Editing a nanobody against an Aliamphritea cupin domain-containing protein

Target, a cupin domain-containing protein from Aliamphritea: MAIFKMAGVQRAVTEALDDWGDTPVPEDGPASKLRGLAQTFDDDRVEVGVWEASPGRWRRQIEQAEMCYFLAGHCSYTDEAGVTTDIRAGDLLYFPANSLGIWEIHQPSRKVFIVHQ

Starting nanobody, numbered sequentially along its chain: QVQLVESGGGLVQAGGSLRLSCAVSGRTLGLYLGGWFRQAPGKEREFVAGISWFFNTTYVADSAKGRFTISRDNAKNSVYLQMDSLKPEDTALYYCAAGRSYKASVVPDEEFYDYWGQGTQVTVSS

Predicted complex (target, then binder):
């Protein structure tokens, strides 16, 4: 099993990100545009990637536990209990499996992530 | 290793309804496309309906709009195709398929589906 490297995730990878599409249009505001690059490893038990989201708001279920680190931006995630987590560059987050909530992207935001099944 | 098992096919009279189910199991991490395709005798396999569960958006082929509905049950790891107002031209072998793309725009594109079930027969009589 070889070491995987995604070089330059802070800036150089920006121009290599795939267009993943737009979120559903919210009631008030723009749809977020998502771009990213992701790959699975270990017989599809691990997923590693980067995504970038433009301002917007959408409902997101995070089915598998996820650790992520934000490289840039400002966003928040409000869970079903109404608790809002504010997120900025330099923050590391852990989402338990089956987290349900709403992403709100206040400024273009970029994160690296790892998901384990 | 991803396995897809279809069920719910059968014989039904025109105007009737069927609900197809697809149970998805195995290494599902990164599996964001779910789709139903069909192949009638002498025709190429064609897209019927699909879902991007990364964006939770659905797509239905023009021939099925207003009649077929696709949905997902995350708790049961299942994808469903509710088929209403069935016509004889809906007679086909229906395949469930899944793919690993984040791209919502490729939901109708067969080439982005990596895993396929064995198919379930739907026969609509006049």
């Amino acid at each position: 099993m070889a070491i995987f490297k995604m070089a330059g995730v802070q800036r150089a990878v920006t121009e290599a990100l795939d267009d993943w599409g737009d979120t559903p249009v919210p009631e008030d505001g723009p749809a977020s545009k998502l771009r990213g690059l992701a790959q699975t490893f270990d017989d599809d038990r691990v997923e590693v990637g980067v995504w970038e989201a433009s301002p917007g708001r959408w409902r997101r279920q995070i089915e598998q536990a996820e650790m992520c680190y934000f490289l840039a931006g400002h966003c928040s995630y409000t869970d079903e209990a109404g608790v809002t987590t504010d997120i900025r560059a330099g923050d590391l987050l852990y989402f338990p499996a089956n987290s349900l909530g709403i992403w709100e992207i206040h400024q273009p935001s970029r994160k690296v992530f790892i998901v384990h099944q | 290793q991803v396995q897809l098992v279809e069920s719910g096919g059968g014989l039904v009279q025109a105007g009737g309804s069927l609900r197809l189910s697809c149970a998805v199991s195995g290494r599902t991490l990164g599996l964001y496309l779910g789709g139903w395709f069909r192949q009638a005798p002498g025709k190429e396999r064609e897209f019927v309906a699909g879902i991007s569960w990364f964006f939770n958006t659905t797509y239905v082929a023009d021939s099925a709009k207003g009649r077929f509905t696709i949905s997902r049950d995350n708790a049961k790891n299942s994808v469903y195709l509710q088929m209403d107002s069935l016509k004889p031209e809906d007679t086909a072998l229906y395949y469930c398929a899944a793919g690993r793309s984040y791209k919502a725009s490729v939901v109708p594109d067969e080439e982005f589906y990596d895993y396929w079930g064995q198919g379930t027969q739907v026969t609509v009589s006049s």

All structures and binding effects here were computed, and experiments would be needed to confirm them.

Trial 1. The edits were L29I in CDR1, F55L in CDR2 and Y102R in CDR3, and the variant was predicted to bind better than the starting design. Binder Tyr102 had hydrogen-bonded to target Glu47; arginine made a salt bridge there and still lay against target Trp20. Ile29 added target His116 to leucine's packing partners, while Leu55 covered less surface than phenylalanine. The charge pair plausibly helped, though no edit was tested alone. All three were carried forward.

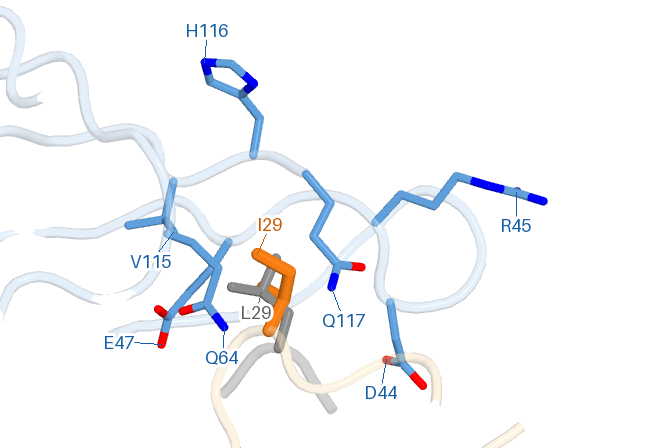
L29I beside target Glu47, Val115 and His116, with the old side chain gray, the new one orange and target residues blue. Here and below, any dashes link polar atoms that lie close in one sampled model; the description keeps to bonds found in a majority of the models.

Trial 2. With N56G applied in CDR2, predicted binding went down from the best design so far. Binder Asn56 had only brushed target Pro24 and Arg59, and glycine stayed near just the proline. So small a change hardly explained the result, although glycine may have loosened the loop.

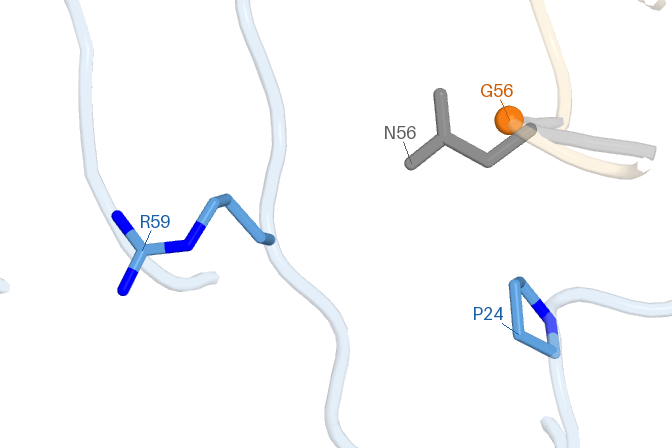
N56G near target Pro24 and Arg59.

Trial 3. Once R100L was introduced in CDR3, the modelled binder held the target far more loosely. Binder Arg100 had packed against Asp44, in an acidic target loop, and formed a salt bridge with it. Leucine cannot pair with a carboxylate, which probably mattered, but the variant could not be placed reliably on the target.

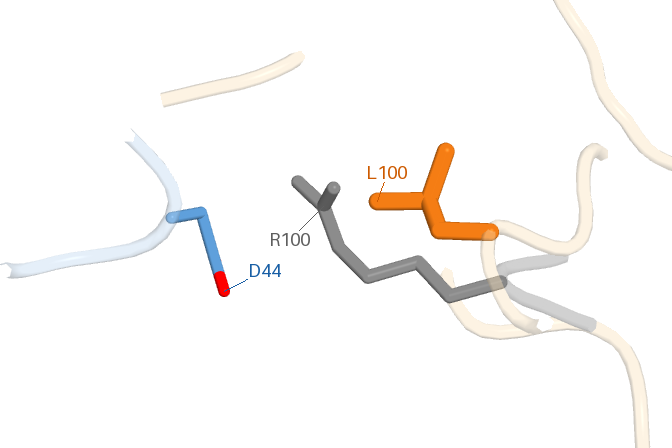
R100L near target Asp44, with the variant laid onto the earlier design's pose.

Trial 4. With R102S, predicted engagement with the target faded sharply. Serine still touched target Trp20 but lost arginine's salt bridge to Glu47 and its packing against Phe113. This single edit suggested that the site rewards length and positive charge, despite the like charge of target Arg60 nearby.

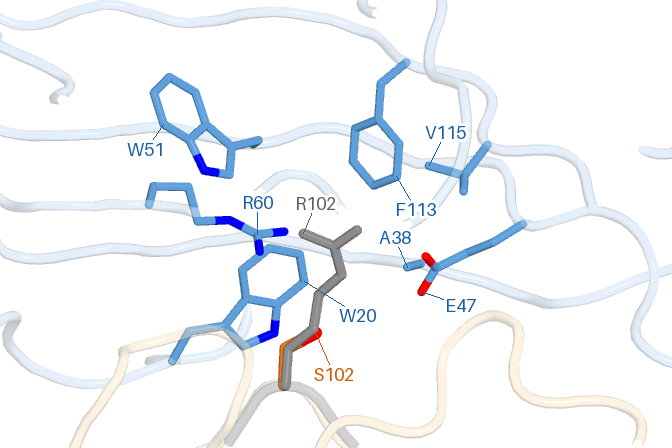
R102S among target Trp20, Glu47, Arg60 and Phe113.

Trial 5. Relative to the best design so far, Y32A in CDR1 seemed to disfavor complex formation in the model. Binder Tyr32 had only grazed target Glu47 and Arg60, and alanine made no lasting contact. However, binder Arg102 also left target Phe113, and binder Lys103 left target Trp20, so the ring may have been supporting CDR3.

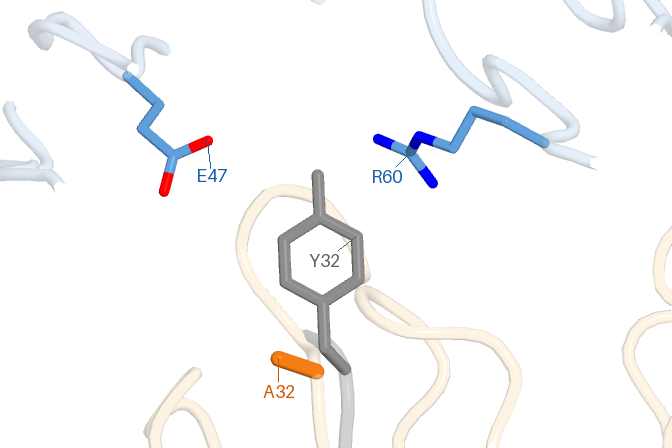
Y32A near target Glu47 and Arg60.

Trial 6. The variant with G30D in CDR1 and L55I was predicted to bind worse than the best design so far. Binder Gly30 had sat lightly by target Glu47; aspartate packed against target Thr40 but brought negative charge close to Asp44. Binder Ile55 traded leucine's contacts with target Gly21 and Leu34 for Thr23. Either repulsion or the altered packing could have been responsible.

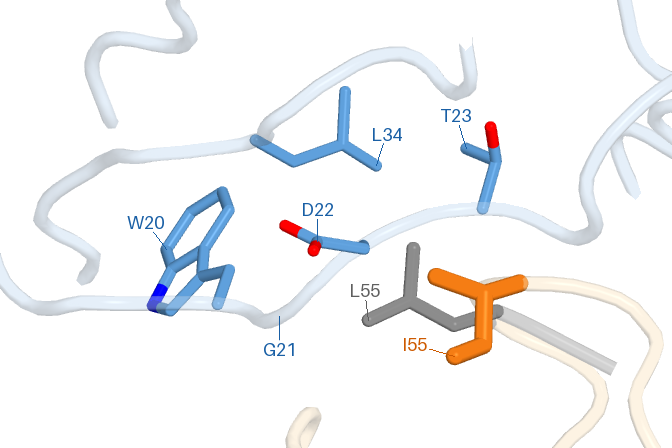
L55I near target Gly21, Thr23 and Leu34.

Trial 7. When Y32M and L55F were applied together, computed binding went down. The restored binder Phe55 spread across target Gly21 through Pro24 and kept leucine's contact with Leu34. Methionine lost tyrosine's light touch on the target, and binder Arg102 again left target Phe113. The broader packing evidently did not secure a gain, though the two effects could not be separated.

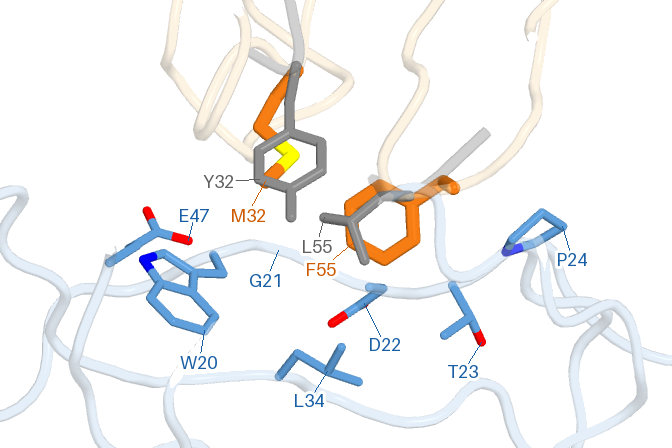
L55F and Y32M with target Gly21 through Pro24, Leu34 and Glu47.

Trial 8. Once Y32K and R100D were made, the binder was expected to hold the target more loosely. Binder Lys32 turned a marginal contact with target Glu47 into a salt bridge, but Asp100 gave up arginine's bridge to target Asp44 and found no steady partner. The new charge pair may have offset only part of that loss.

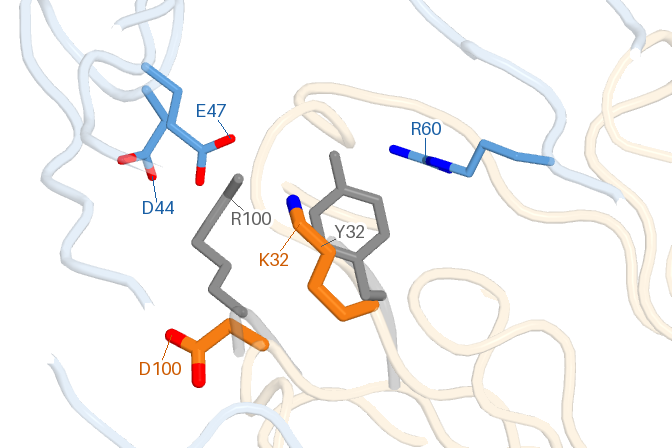
Y32K and R100D near target Asp44, Glu47 and Arg60.

Trial 9. With L55I, R102I and the CDR3 edit Y115S, predicted engagement fell steeply. Like serine before it, binder Ile102 kept target Trp20 but lost Glu47 and Phe113, making it the likeliest cause. Binder Ile55 exchanged target Leu34 for Asp22 and Thr23, and Ser115 lost tyrosine's faint contact with target Asp44; both may have contributed.

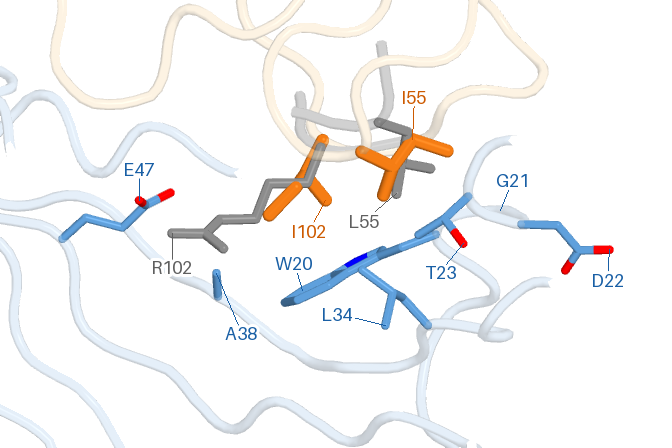
L55I and R102I with target Trp20, Thr23, Leu34 and Glu47.

Trial 10. Relative to the best design so far, I29V seemed to favor the modelled complex. Valine, one carbon smaller, kept every packing partner of isoleucine: target Arg45, Val46, Glu47, Gln64 and Val115 through Gln117. Meanwhile, the backbone of binder Gly26 gained a hydrogen bond to target Gln117, and binder Tyr32 packed against target Glu47. The smaller side chain perhaps let CDR1 settle more closely. The edit was kept.

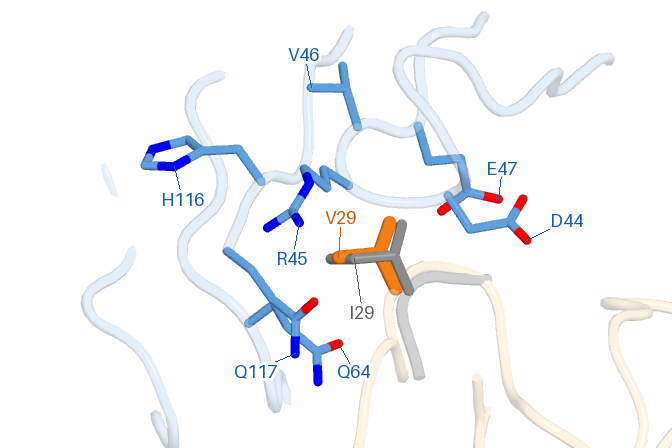
I29V among target Arg45, Val46, Glu47, Gln64, His116 and Gln117.

Trial 11. According to the prediction, combining V29L, R102K and the CDR3 edit D114E made binding far worse. Binder Leu29 gained a backbone hydrogen bond to target Gln117 but lost valine's packing against Glu47 and His116. Binder Lys102 preserved the salt bridge to target Glu47 yet missed Phe113, and position 114 had no steady contact before or after. Keeping the charges was not enough, which hinted that side-chain shape also mattered.

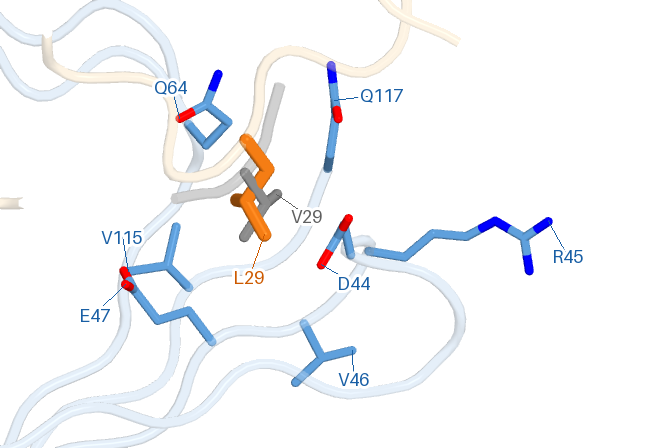
V29L among target Arg45, Glu47, Val115 and Gln117.

Trial 12. When R27W and G30A were applied in CDR1, predicted binding declined. Binder Arg27 had formed a salt bridge with target Asp43 and a hydrogen bond to its backbone. Tryptophan gave up both and lay against target Glu63 and Gln64, while binder Ala30 added only a light touch on target Thr40. Neighboring contacts shifted too, suggesting that CDR1 had moved to a less favorable position.

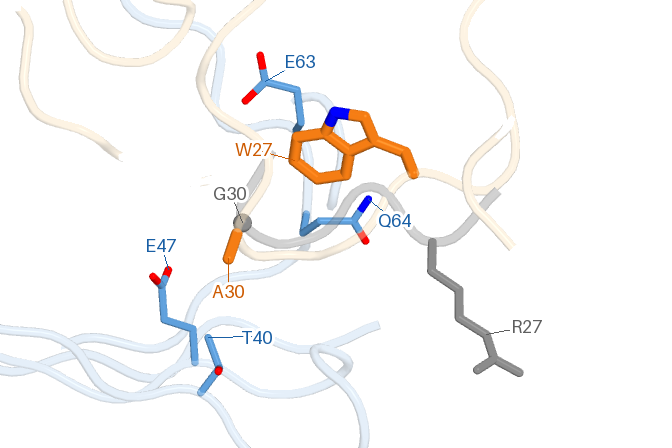
R27W and G30A near target Thr40, Glu47, Glu63 and Gln64, with the old binder laid onto the new pose.

Trial 13. With R27K, the modelled binder held the target about as tightly as before. Lysine retained the salt bridge to target Asp43, though not arginine's hydrogen bond to that backbone or its packing against target Arg45. Positive charge therefore appeared to be the main need here. Arg27 stayed in the best design so far.

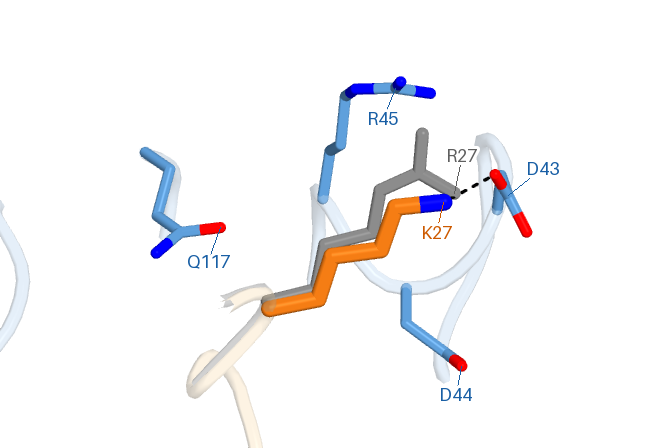
R27K near target Asp43, Asp44 and Arg45.

Trial 14. With T28I in CDR1, Y32W and R102Q, computed engagement dropped greatly. Binder Thr28 had hydrogen-bonded to target Gln64, while binder Tyr32 and Arg102 had both engaged target Glu47. The edits removed two hydroxyls and a positive charge, a plausible reason for the drop, but no dependable pose emerged to show the new contacts.

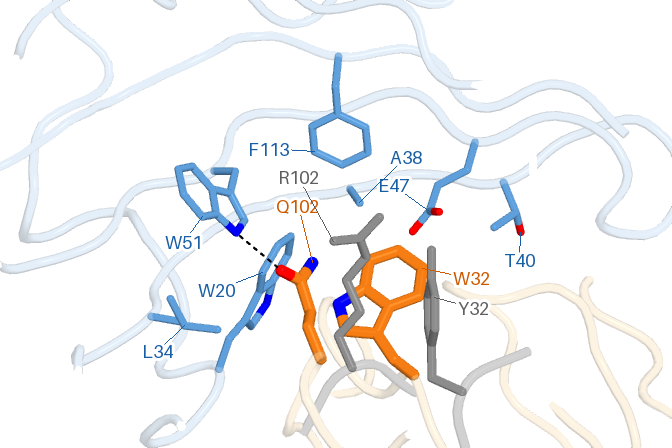
R102Q and Y32W near target Trp20, Glu47 and Phe113.

Trial 15. Relative to the best design so far, W53L in CDR2 and P108L in CDR3 were predicted to favor complex formation. Binder Trp53 had hydrogen-bonded to target Glu63, whereas leucine merely skimmed target Arg60. Position 108 had no steady contact in either form. Binder Leu55 gained packing against target Asp22, and binder Lys103 lost it against target Trp20. These contacts did not explain the improvement. Both edits were kept.

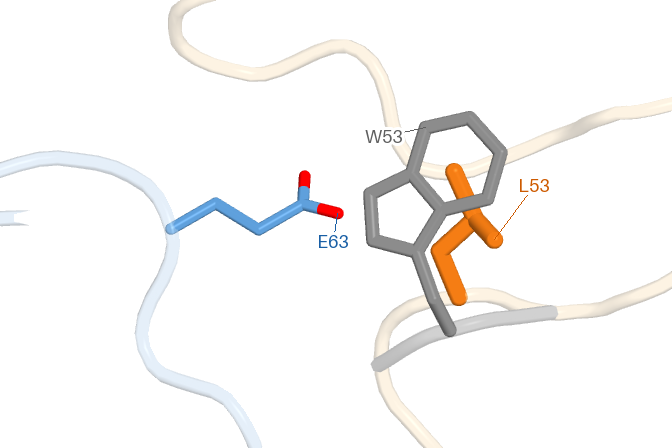
W53L near target Glu63.

The best design overall came from trial 15 and carried L29V, W53L, F55L, Y102R and P108L. It had a confidently modelled interface and was predicted to bind far better than the starting nanobody.

Final sequence: QVQLVESGGGLVQAGGSLRLSCAVSGRTVGLYLGGWFRQAPGKEREFVAGISLFLNTTYVADSAKGRFTISRDNAKNSVYLQMDSLKPEDTALYYCAAGRSRKASVVLDEEFYDYWGQGTQVTVSS

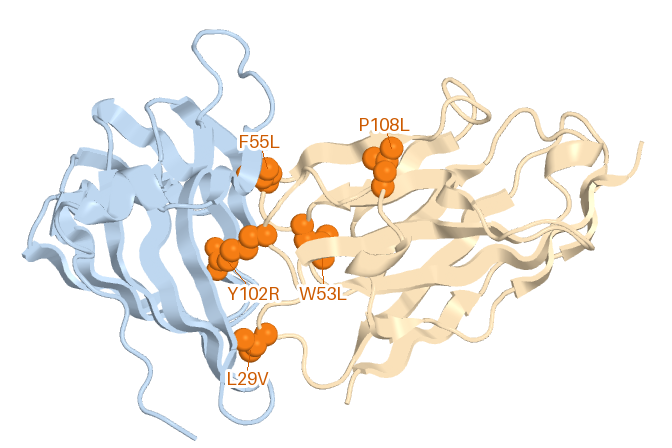
The whole final complex, with the target pale blue, the binder pale orange and side chains that differ from the start as orange spheres.

The predictions favor a binder that meets this target's acidic residues with positive charge: arginine or lysine at binder position 27 for target Asp43, arginine at 100 for Asp44, and arginine at 102, where it reaches Glu47 while packing against Trp20 and Phe113. In CDR1, they favor compact valine at 29 and tyrosine at 32, beside target Glu47. In CDR2, the best model has Phe54 against target Trp20 and Leu34, Leu55 also on Leu34, and Asn56 retained. Binder Arg72 and Lys103 add salt bridges to target Glu63 and Asp18, though neither was varied.

The predictions argue most clearly against removing the positive charge at binder position 100 or 102, shrinking Tyr32 to alanine, or placing glycine at 56. On weaker evidence from combined edits, they also discourage negative charge near target Asp44, tryptophan at binder position 27 and isoleucine at 55.